Researcher: The target is a phospholipase/carboxylesterase/thioesterase domain-containing protein from Sordariomycetes: MTTADPAEQGFGNSHIVEPRAGHPHTHTAILLHGRGSTGEEFSEELFEMFLSQVEGVDNPGDPRTTLADKLPTWRWVFPSSACTWNTTFEEWVPAWFEAYSLADPTSRQDLQPPGLRASAGPVDNADGAASRLVLGGISLGGATALWTLLGTNRPERPLGGFVVVSSWLPFANDVEKHLGRLGDGGGSDVHHFVLEMTEPLRLHIRHQQQQQQQQHQQYDKKPPSVLDTLIFGAHGRDDAFVDIELGRHAQQVLTGVGLTVQWHEYEGAEQEGHWIKEPEEMDDLKAFFDAVERRTL

The starting design is a 75-residue minibinder: MSKEDRKELAQFWALIIIVLLILLVDGDIDIEEFTDLVNDLAELISEMIKNGSSKDDIIEKAKERLSERLEEIFS

Computed backbone of the complex, before any changes:
């Protein structure tokens, strides 16, 4: 389906759901939609799904609640990517290299202004503190979010959480090979892409292994790491559009990298299994967001 | 604007979102800066489409605006 004219829809504006009135802003979630959708659509669909009523907390007969109702201090950000094509990441590799190069601090030497933030302490407010941020997405949005995480130039900065639903890891086999074999050069453009994009993370993993080996007996304080990010992964066993084996493989690769994935499988979701399962997955998501909150409060 | 031009603009916009997400995850910008940049660039692109600008001019101007805004943020 062809998307509507960008001028008519407002090109790429993020849809934002503010914290509930009367509540402070403590955390932010950025959630990426799938192919053929928008940030506004994803927000509406997500916040129409209900949680189970909890015995001893909710009264029978009370209105059912959504995730936003139960997490009133969160700001929810739904960017619209306008990405409407059924793309393999192989077709997008040049664009990803361009994006990564523009974001890489060493590539931006001509753009680095005086007074770099390198001397500033961590940002502790809800908008700037990575420990108070959840990044994630569904389907193609999940794949995009995964490569954003794996391609970080700052692997010493943990996120509060990460959510990936009904998705896959583009180039999972190459990621697996790269992190298991140092110096395996040559190969296709995909192999080179994976090596370059994941190099900061690979070096970080290697340094952490060396540090653990040197200071294991004097364990006082563990340095921050993106590997400490809480991760919610989920997939429908009956997903007709993204085979669950792709989701399972992604989870295995992430675990092999050193990430800890809370993995969930469901059955009977809408959209032929390619969606969030109500209410079970919503309940599990609520528990996941609670865990993110507990780590930062 | 042609169908192909709209597709190319959509791909370019996805590139912009990816750049800003990487900067955000890396902690180089905060969420307020992320949101402001997205909205500023989206408004620029929308206005240029409304005014009949070519796809190539829109891309060139958006890249220029992004560079200017990042310089301001990092100054």
């Amino acid at each position: 389906m062809t998307t509507a004219d960008p001028a008519e829809q407002g090109f790429g504006n993020s849809h934002i759901v503010e914290p509930r009135a009367g509540h402070p802003h403590t955390h932010t979630a950025i959630l990426l939609h799938g192919r053929g959708s928008t940030g506004e659509e994803f927000s509406e669909e997500l916040f129409e799904m209900f949680l189970s009523q909890v015995e001893g907390v909710d009264n029978p007969g009370d209105p059912r609640t959504t995730l936003a109702d139960k997490l009133p201090t969160w700001r929810w950000v739904f960017p619209s990517s306008a990405c409407t094509w059924n793309t393999t990441f192989e077709e997008w590799v040049p664009a990803w290299f361009e994006a990564y190069s523009l974001a890489d601090p060493t590539s931006r030497q001509d753009l680095q202004p005086p007074g770099l933030r390198a001397s500033a302490g961590p940002v502790d407010n809800a908008d700037g503190a990575a420990s108070r941020l959840v990044l994630g997405g569904i389907s193609l949005g999940g794949a995009t979010a995964l490569w954003t995480l794996l391609g970080t130039n700052r692997p010493e900065r943990p996120l509060g959480g990460f959510v990936v639903v009904s998705s896959w890891l583009p180039f999972a086999n190459d990621v697996e090979k790269h992190l298991g074999r140092l110096g395996d050069g040559g190969g296709s453009d995909v192999h080179h892409f994976v090596l370059e994009m994941t190099e900061p993370l690979r070096l970080h993993i290697r340094h952490q292994q060396q540090q653990q080996q040197q200071q294991h007996q004097q364990y006082d304080k563990k340095p921050p790491s993106v590997l400490d990010t809480l991760i919610f992964g989920a997939h429908g066993r009956d997903d007709a559009f993204v085979d669950i084996e792709l989701g399972r493989h992604a989870q295995q690769v992430l675990t092999g990298v050193g990430l800890t994935v809370q993995w969930h499988e469901y059955e009977g979701a809408e959209q032929e299994g390619h969606w969030i399962k109500e209410p079970e997955e919503m309940d599990d998501l609520k528990a996941f967001f609670d865990a993110v909150e507990r780590r930062t409060l | 604007m042609s169908k192909e031009d709209r597709k190319e603009l959509a791909q370019f916009w996805a590139l912009i979102i990816i750049v800003l997400l990487i900067l955000l995850v890396d902690g180089d910008i905060d969420i307020e800066e992320f949101t402001d940049l997205v909205n500023d660039l989206a408004e620029l692109i929308s206005e240029m489409i409304k005014n009949g600008s070519s796809k190539d001019d829109i891309i060139e101007k958006a890249k220029e605006r992004l560079s200017e805004r990042l310089e301001e943020i990092f100054s």

Where do they meet?

Modeller: Binder helix 1 lies along a largely hydrophobic surface that includes target F11, I30, W96 and T148, and ends near the polar target loop at T152 and N153. Helix 2 also reaches target F11, along with target T28 and P79. Every structure and effect discussed here is predicted, and none rests on binding measurements.

Researcher: What does E33Y+I45F do in the binder? E33 forms a salt bridge with target R117, and I45 rests against target F11.

Modeller: It is predicted to diminish binding, so the starting design remains the template, the best design so far. Y33 finds no lasting partner, F45 still meets target F11, and the binder shifts. Losing the salt bridge may be the cost, though the bulkier F45 could also contribute.

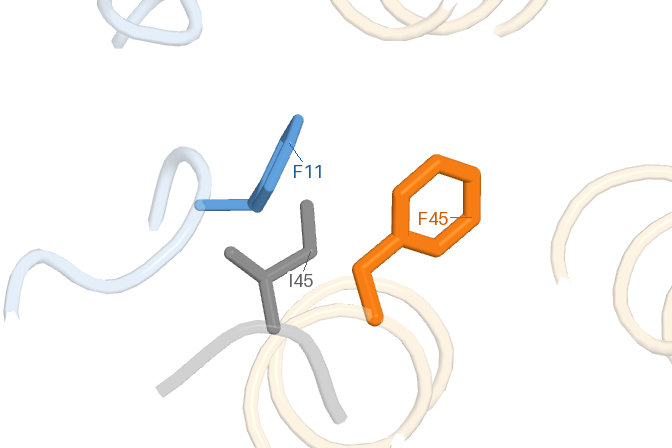
I45F beside target F11, with the old side chain gray, the new one orange and target residues blue. Here and below, any dashes link polar atoms that lie close in one sampled model; a bond that most other predictions lack is treated as absent in the text.

Researcher: And V19Y+I31V+I49V? V19 grazes target A99 and A103, and I49 contacts target F11. I31 touches target T28, I30 and D127, with a backbone hydrogen bond to the last.

Modeller: This variant scores above the template and replaces it. The binder repositions, with Y19 against target L111, V31 keeping only target T28, and V49 just brushing target F11. Tyrosine's longer reach may outweigh the trimmed contacts, but the swaps' effects cannot be separated.

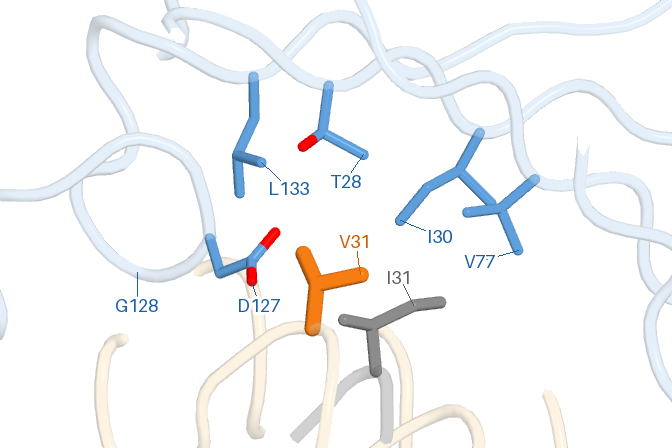
I31V among target T28, I30 and D127.

Researcher: What about L9F+L24R? L9 sits against target F11, and L24 against target I30 and L133.

Modeller: Predicted affinity is far lower, and the template stays. F9 keeps target F11. R24 retains target L133, loses target I30 and hydrogen-bonds to the backbone of target G128 and A129. Those bonds may not repay the cost of placing a charge among hydrophobic side chains, and the ring at position 9 may crowd its neighbors.

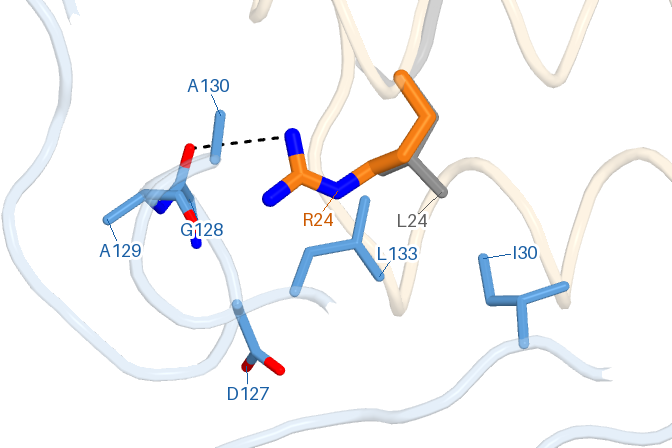
L24R near target I30, G128, A129 and L133.

Researcher: How does V31A+L70Y fare? V31 touches target T28, while L70 has no stable contact with the target.

Modeller: It scores about level with the template and is not kept. A31 still reaches target T28. Y70 lies against target L111, Q112 and P113 and hydrogen-bonds to the backbone of target L111. These additions may be worth little, or the smaller alanine may offset them.

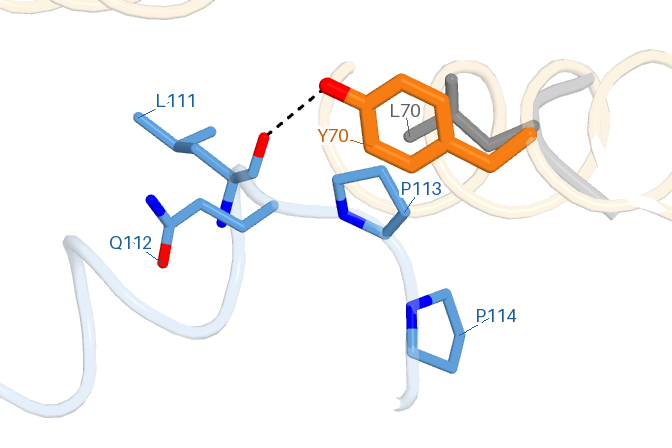
L70Y beside target L111, Q112 and P113.

Researcher: Consider K7N+Q11L+I22Q+D26E. K7 pairs with target E98, and Q11 touches target S101 and hydrogen-bonds to target S107. I22 meets target T148 and G151, while D26 bonds to the backbone of target N153 and R154.

Modeller: The set is predicted to stabilize the complex and becomes the template. N7 contacts target T84 and W85, bonding to the latter's backbone, and L11 lies against target S101 and S107. Q22 keeps target T148 and bonds to the backbone of target G151. E26 bonds to target T152 and the backbone of target N153. Amide side chains suit exposed backbone groups, which may explain the gain, though no single swap can claim it.

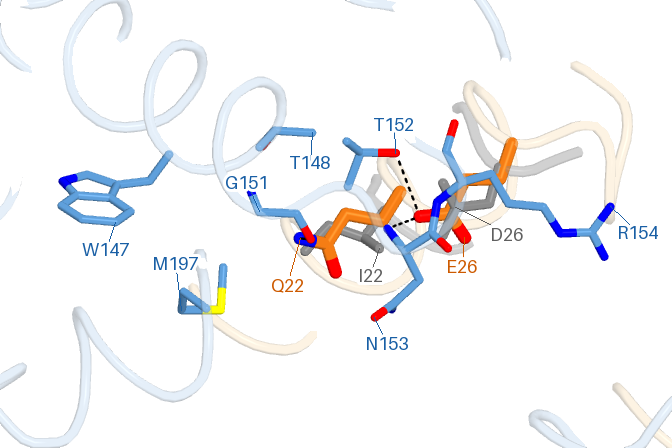
D26E and I22Q with target T148, G151, T152, N153 and R154.

Researcher: What happens with K3E+R6Y+T35V+S46E? K3 touches target W85 and W92, R6 target F11 and W92, and T35 target I16 and V77. S46 bonds to the backbone of target F11.

Modeller: It is strongly disfavored by the calculation and is dropped. E3 adds a hydrogen bond to target W85, Y6 trades target F11 for target P6, and V35 and E46 keep the earlier partners. Binder N7 loses its packing against target W85. The contacts hardly explain so large a fall. Removing positive charges and adding negative ones could be costly near an acidic stretch of the target.

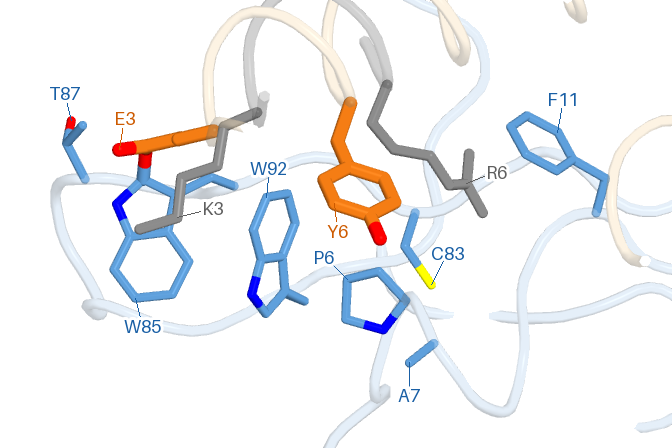
R6Y and K3E near target P6, F11, W85 and W92.

Researcher: And L9Y+A42Y? L9 now only skims target F11, while A42 sits against it.

Modeller: This scores far below the template, which stands. Both tyrosines contact target F11, and Y42 extends to target G12 and N13. However, binder R6 leaves target F11, and binder S46 loses its bond to that residue's backbone. Crowding is a plausible cause. Both variants with a ring at position 9 fare badly, although each carries another swap.

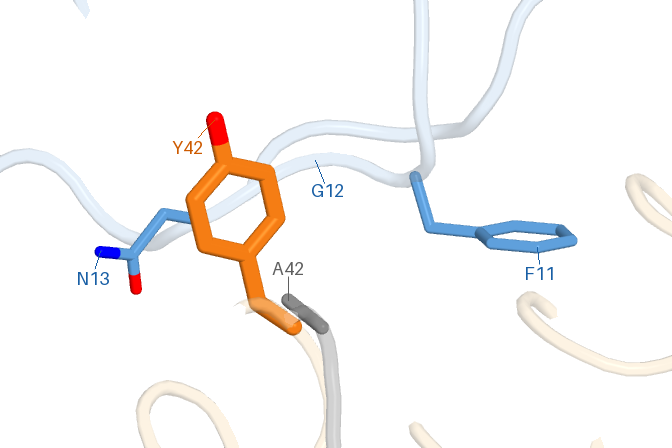
A42Y beside target F11, G12 and N13.

Researcher: What of T35I+N39D? T35 lies against target I16 and V77. N39 touches target N13 and bonds to the backbone of target S14.

Modeller: The pair is predicted to boost binding and is carried forward. Both positions keep their partners, while binder E32 gains a salt bridge with target R75 and binder D28 loses one with target R154. Isoleucine probably suits the hydrophobic strand residues better than threonine does, but D39 may share the credit.

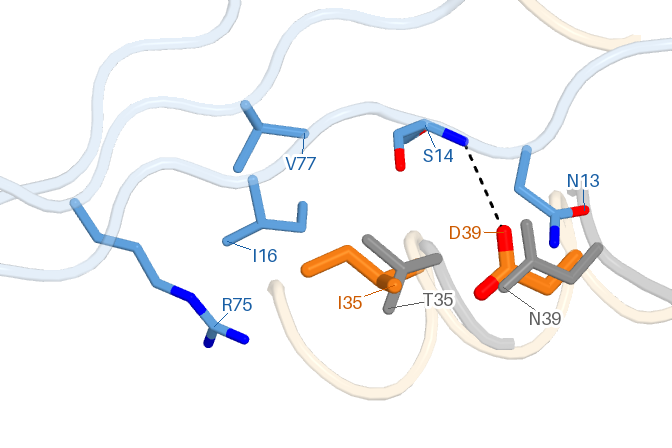
T35I and N39D with target N13, S14, I16, R75 and V77.

Researcher: What does A14T do? A14 rests on target W96.

Modeller: Predicted affinity is higher, and this becomes the template. T14 keeps that contact and adds a hydrogen bond to the backbone of target W96, although binder D39 loses its bond to target S14. Here the gain belongs to one swap. Threonine likely helps by supplying a hydroxyl while staying small enough to fit.

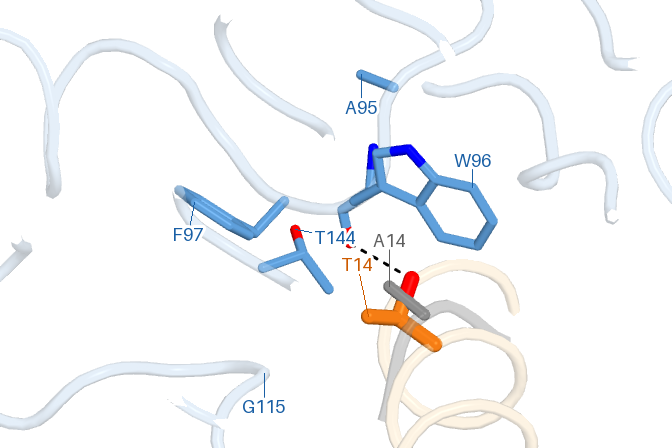
A14T beside target A95, W96 and F97.

Researcher: And D28Y? D28, in a binder loop, has only glancing contact with target G121, P122 and V123.

Modeller: Predicted binding is essentially unchanged, so D28 stays. Y28 reaches target A120 and hydrogen-bonds to target R154, while binder R6 and V25 lose contact with target F11 and T152, respectively. Gains and losses may cancel.

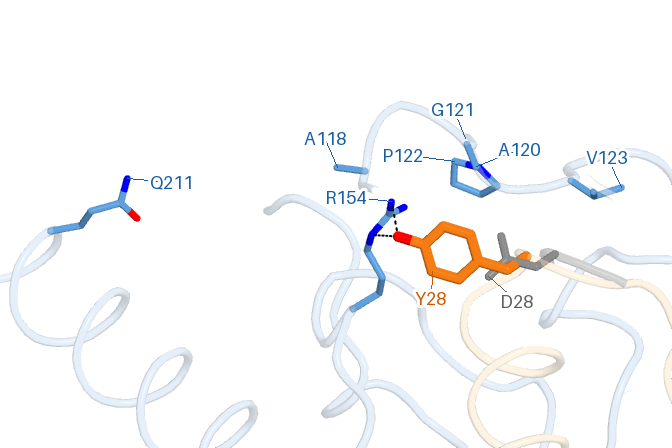
D28Y near target A120, G121, P122, V123 and R154.

Researcher: How about I18N+Q22H+I35D? I18 lies against target T144 and T148, Q22 against target T148, and I35 against target I16 and V77.

Modeller: The variant is predicted to destabilize the complex and is set aside. N18 and H22 make only faint contact around target T148. D35 gives up its hydrophobic partners for a salt bridge with target R75, and binder L21 loses target L32. The new charge pair probably cannot replace the lost packing, though the blame cannot be divided among the swaps.

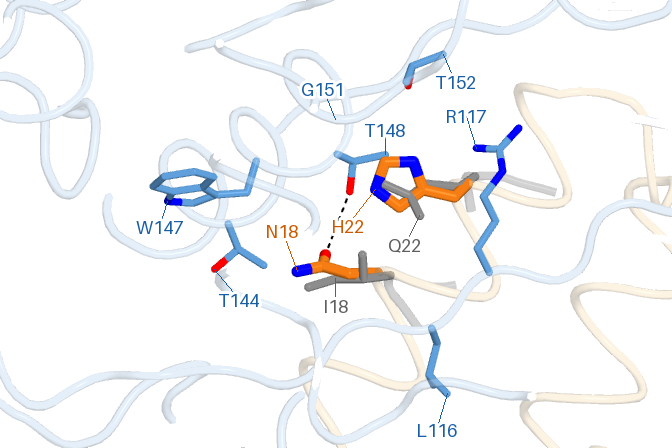
Q22H and I18N near target T144, T148, G151 and T152.

Researcher: What comes of L15S+I16M+Y19F? L15 brushes target L201 and L203, and I16 brushes target L203. Y19 now sits against target L203, I205 and Q208.

Modeller: The calculation has no real preference, and the template is retained. The binder shifts, placing F19 against target L111, Q112 and P113, with S15 and M16 grazing target L111. This face of the helix seems able to settle against either target loop.

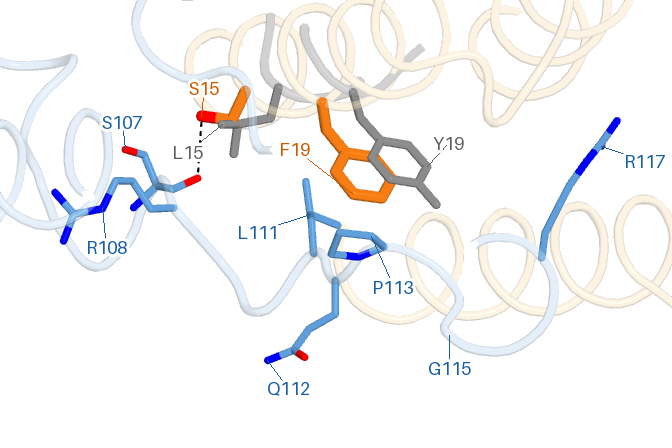
Y19F and L15S beside target L111, Q112 and P113.

Researcher: And K3P+W13K+I17T? K3 contacts target W85 and W92, and I17 target W96. W13 touches target F11, S81 and A82 and bonds to the backbone of target S80.

Modeller: Predicted affinity is about the same, and the swaps are not adopted. In a shifted pose, P3 keeps target W85 and T17 keeps target W96. K13 bonds to the backbone of target F11 and S80, which may compensate for losing the tryptophan's packing.

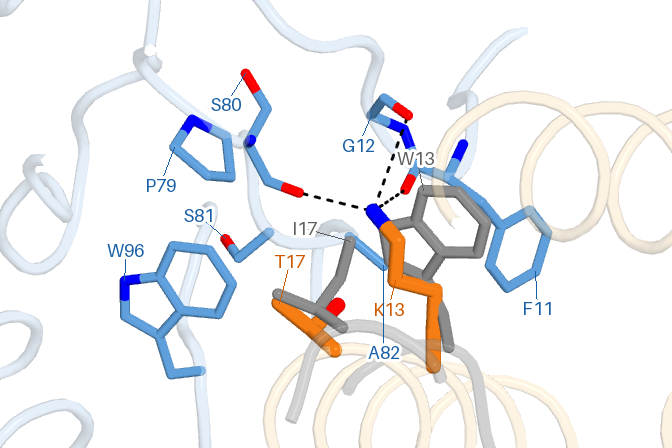
W13K and I17T with target F11, S80, S81, A82 and W96.

Researcher: What about E26H? E26 touches target T152 and bonds to the backbone of target N153.

Modeller: It scores on a par with the template, so E26 remains. H26 makes the same contacts, although the binder moves and its L21 loses target L32. That suggests a negative charge is not essential here.

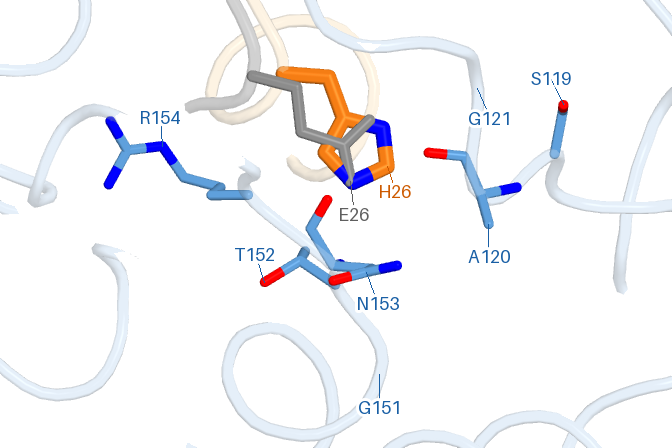
E26H beside target T152, N153 and R154.

Researcher: Which design comes out best overall?

Modeller: The one carrying K7N+Q11L+A14T+V19Y+I22Q+D26E+I31V+T35I+N39D+I49V. It scores far above the start, and its interface is modelled with confidence. Its sequence is: MSKEDRNELALFWTLIIIYLLQLLVEGDIDVEEFIDLVDDLAELISEMVKNGSSKDDIIEKAKERLSERLEEIFS

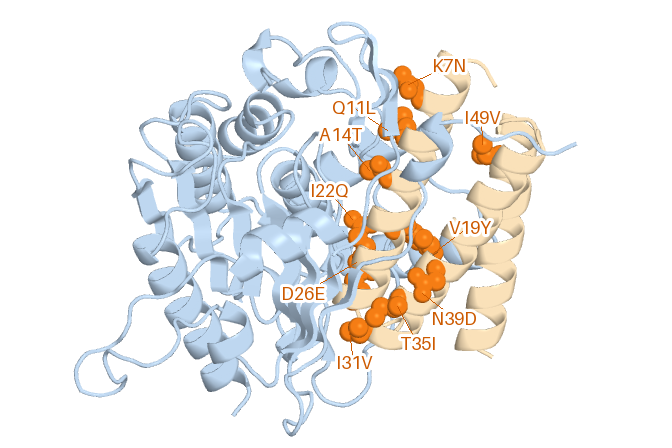
The whole final complex, with the target pale blue, the binder pale orange and side chains that differ from the start as orange spheres.

Researcher: So what does this target want from a binder?

Modeller: The predictions favor a hydrophobic center with well-placed hydrogen bonds to the target's backbone. In the best design, binder I18, L21, L24 and V25 cover the surface around target T148, L32, L133 and L159, while binder I35 covers target I16 and V77. Binder L9, W13, A42 and I45 surround target F11.

The clearest single preference is threonine at binder position 14, bonding to the backbone of target W96. Binder N7, Y19, Q22, I35 and D39 are favored only as members of groups. Position 26 accepts glutamate or histidine, both bonding to the backbone of target N153, and positions 13, 19 and 28 tolerate some change.

The calculations argue against aromatic rings at binder positions 9, 42 and 45, charges at 24 and 35, a polar residue at 18, and acidic swaps at 3 and 46, though each warning comes from combined swaps. Extra contacts alone, as with tyrosine at 28 or 70, do not ensure higher predicted affinity.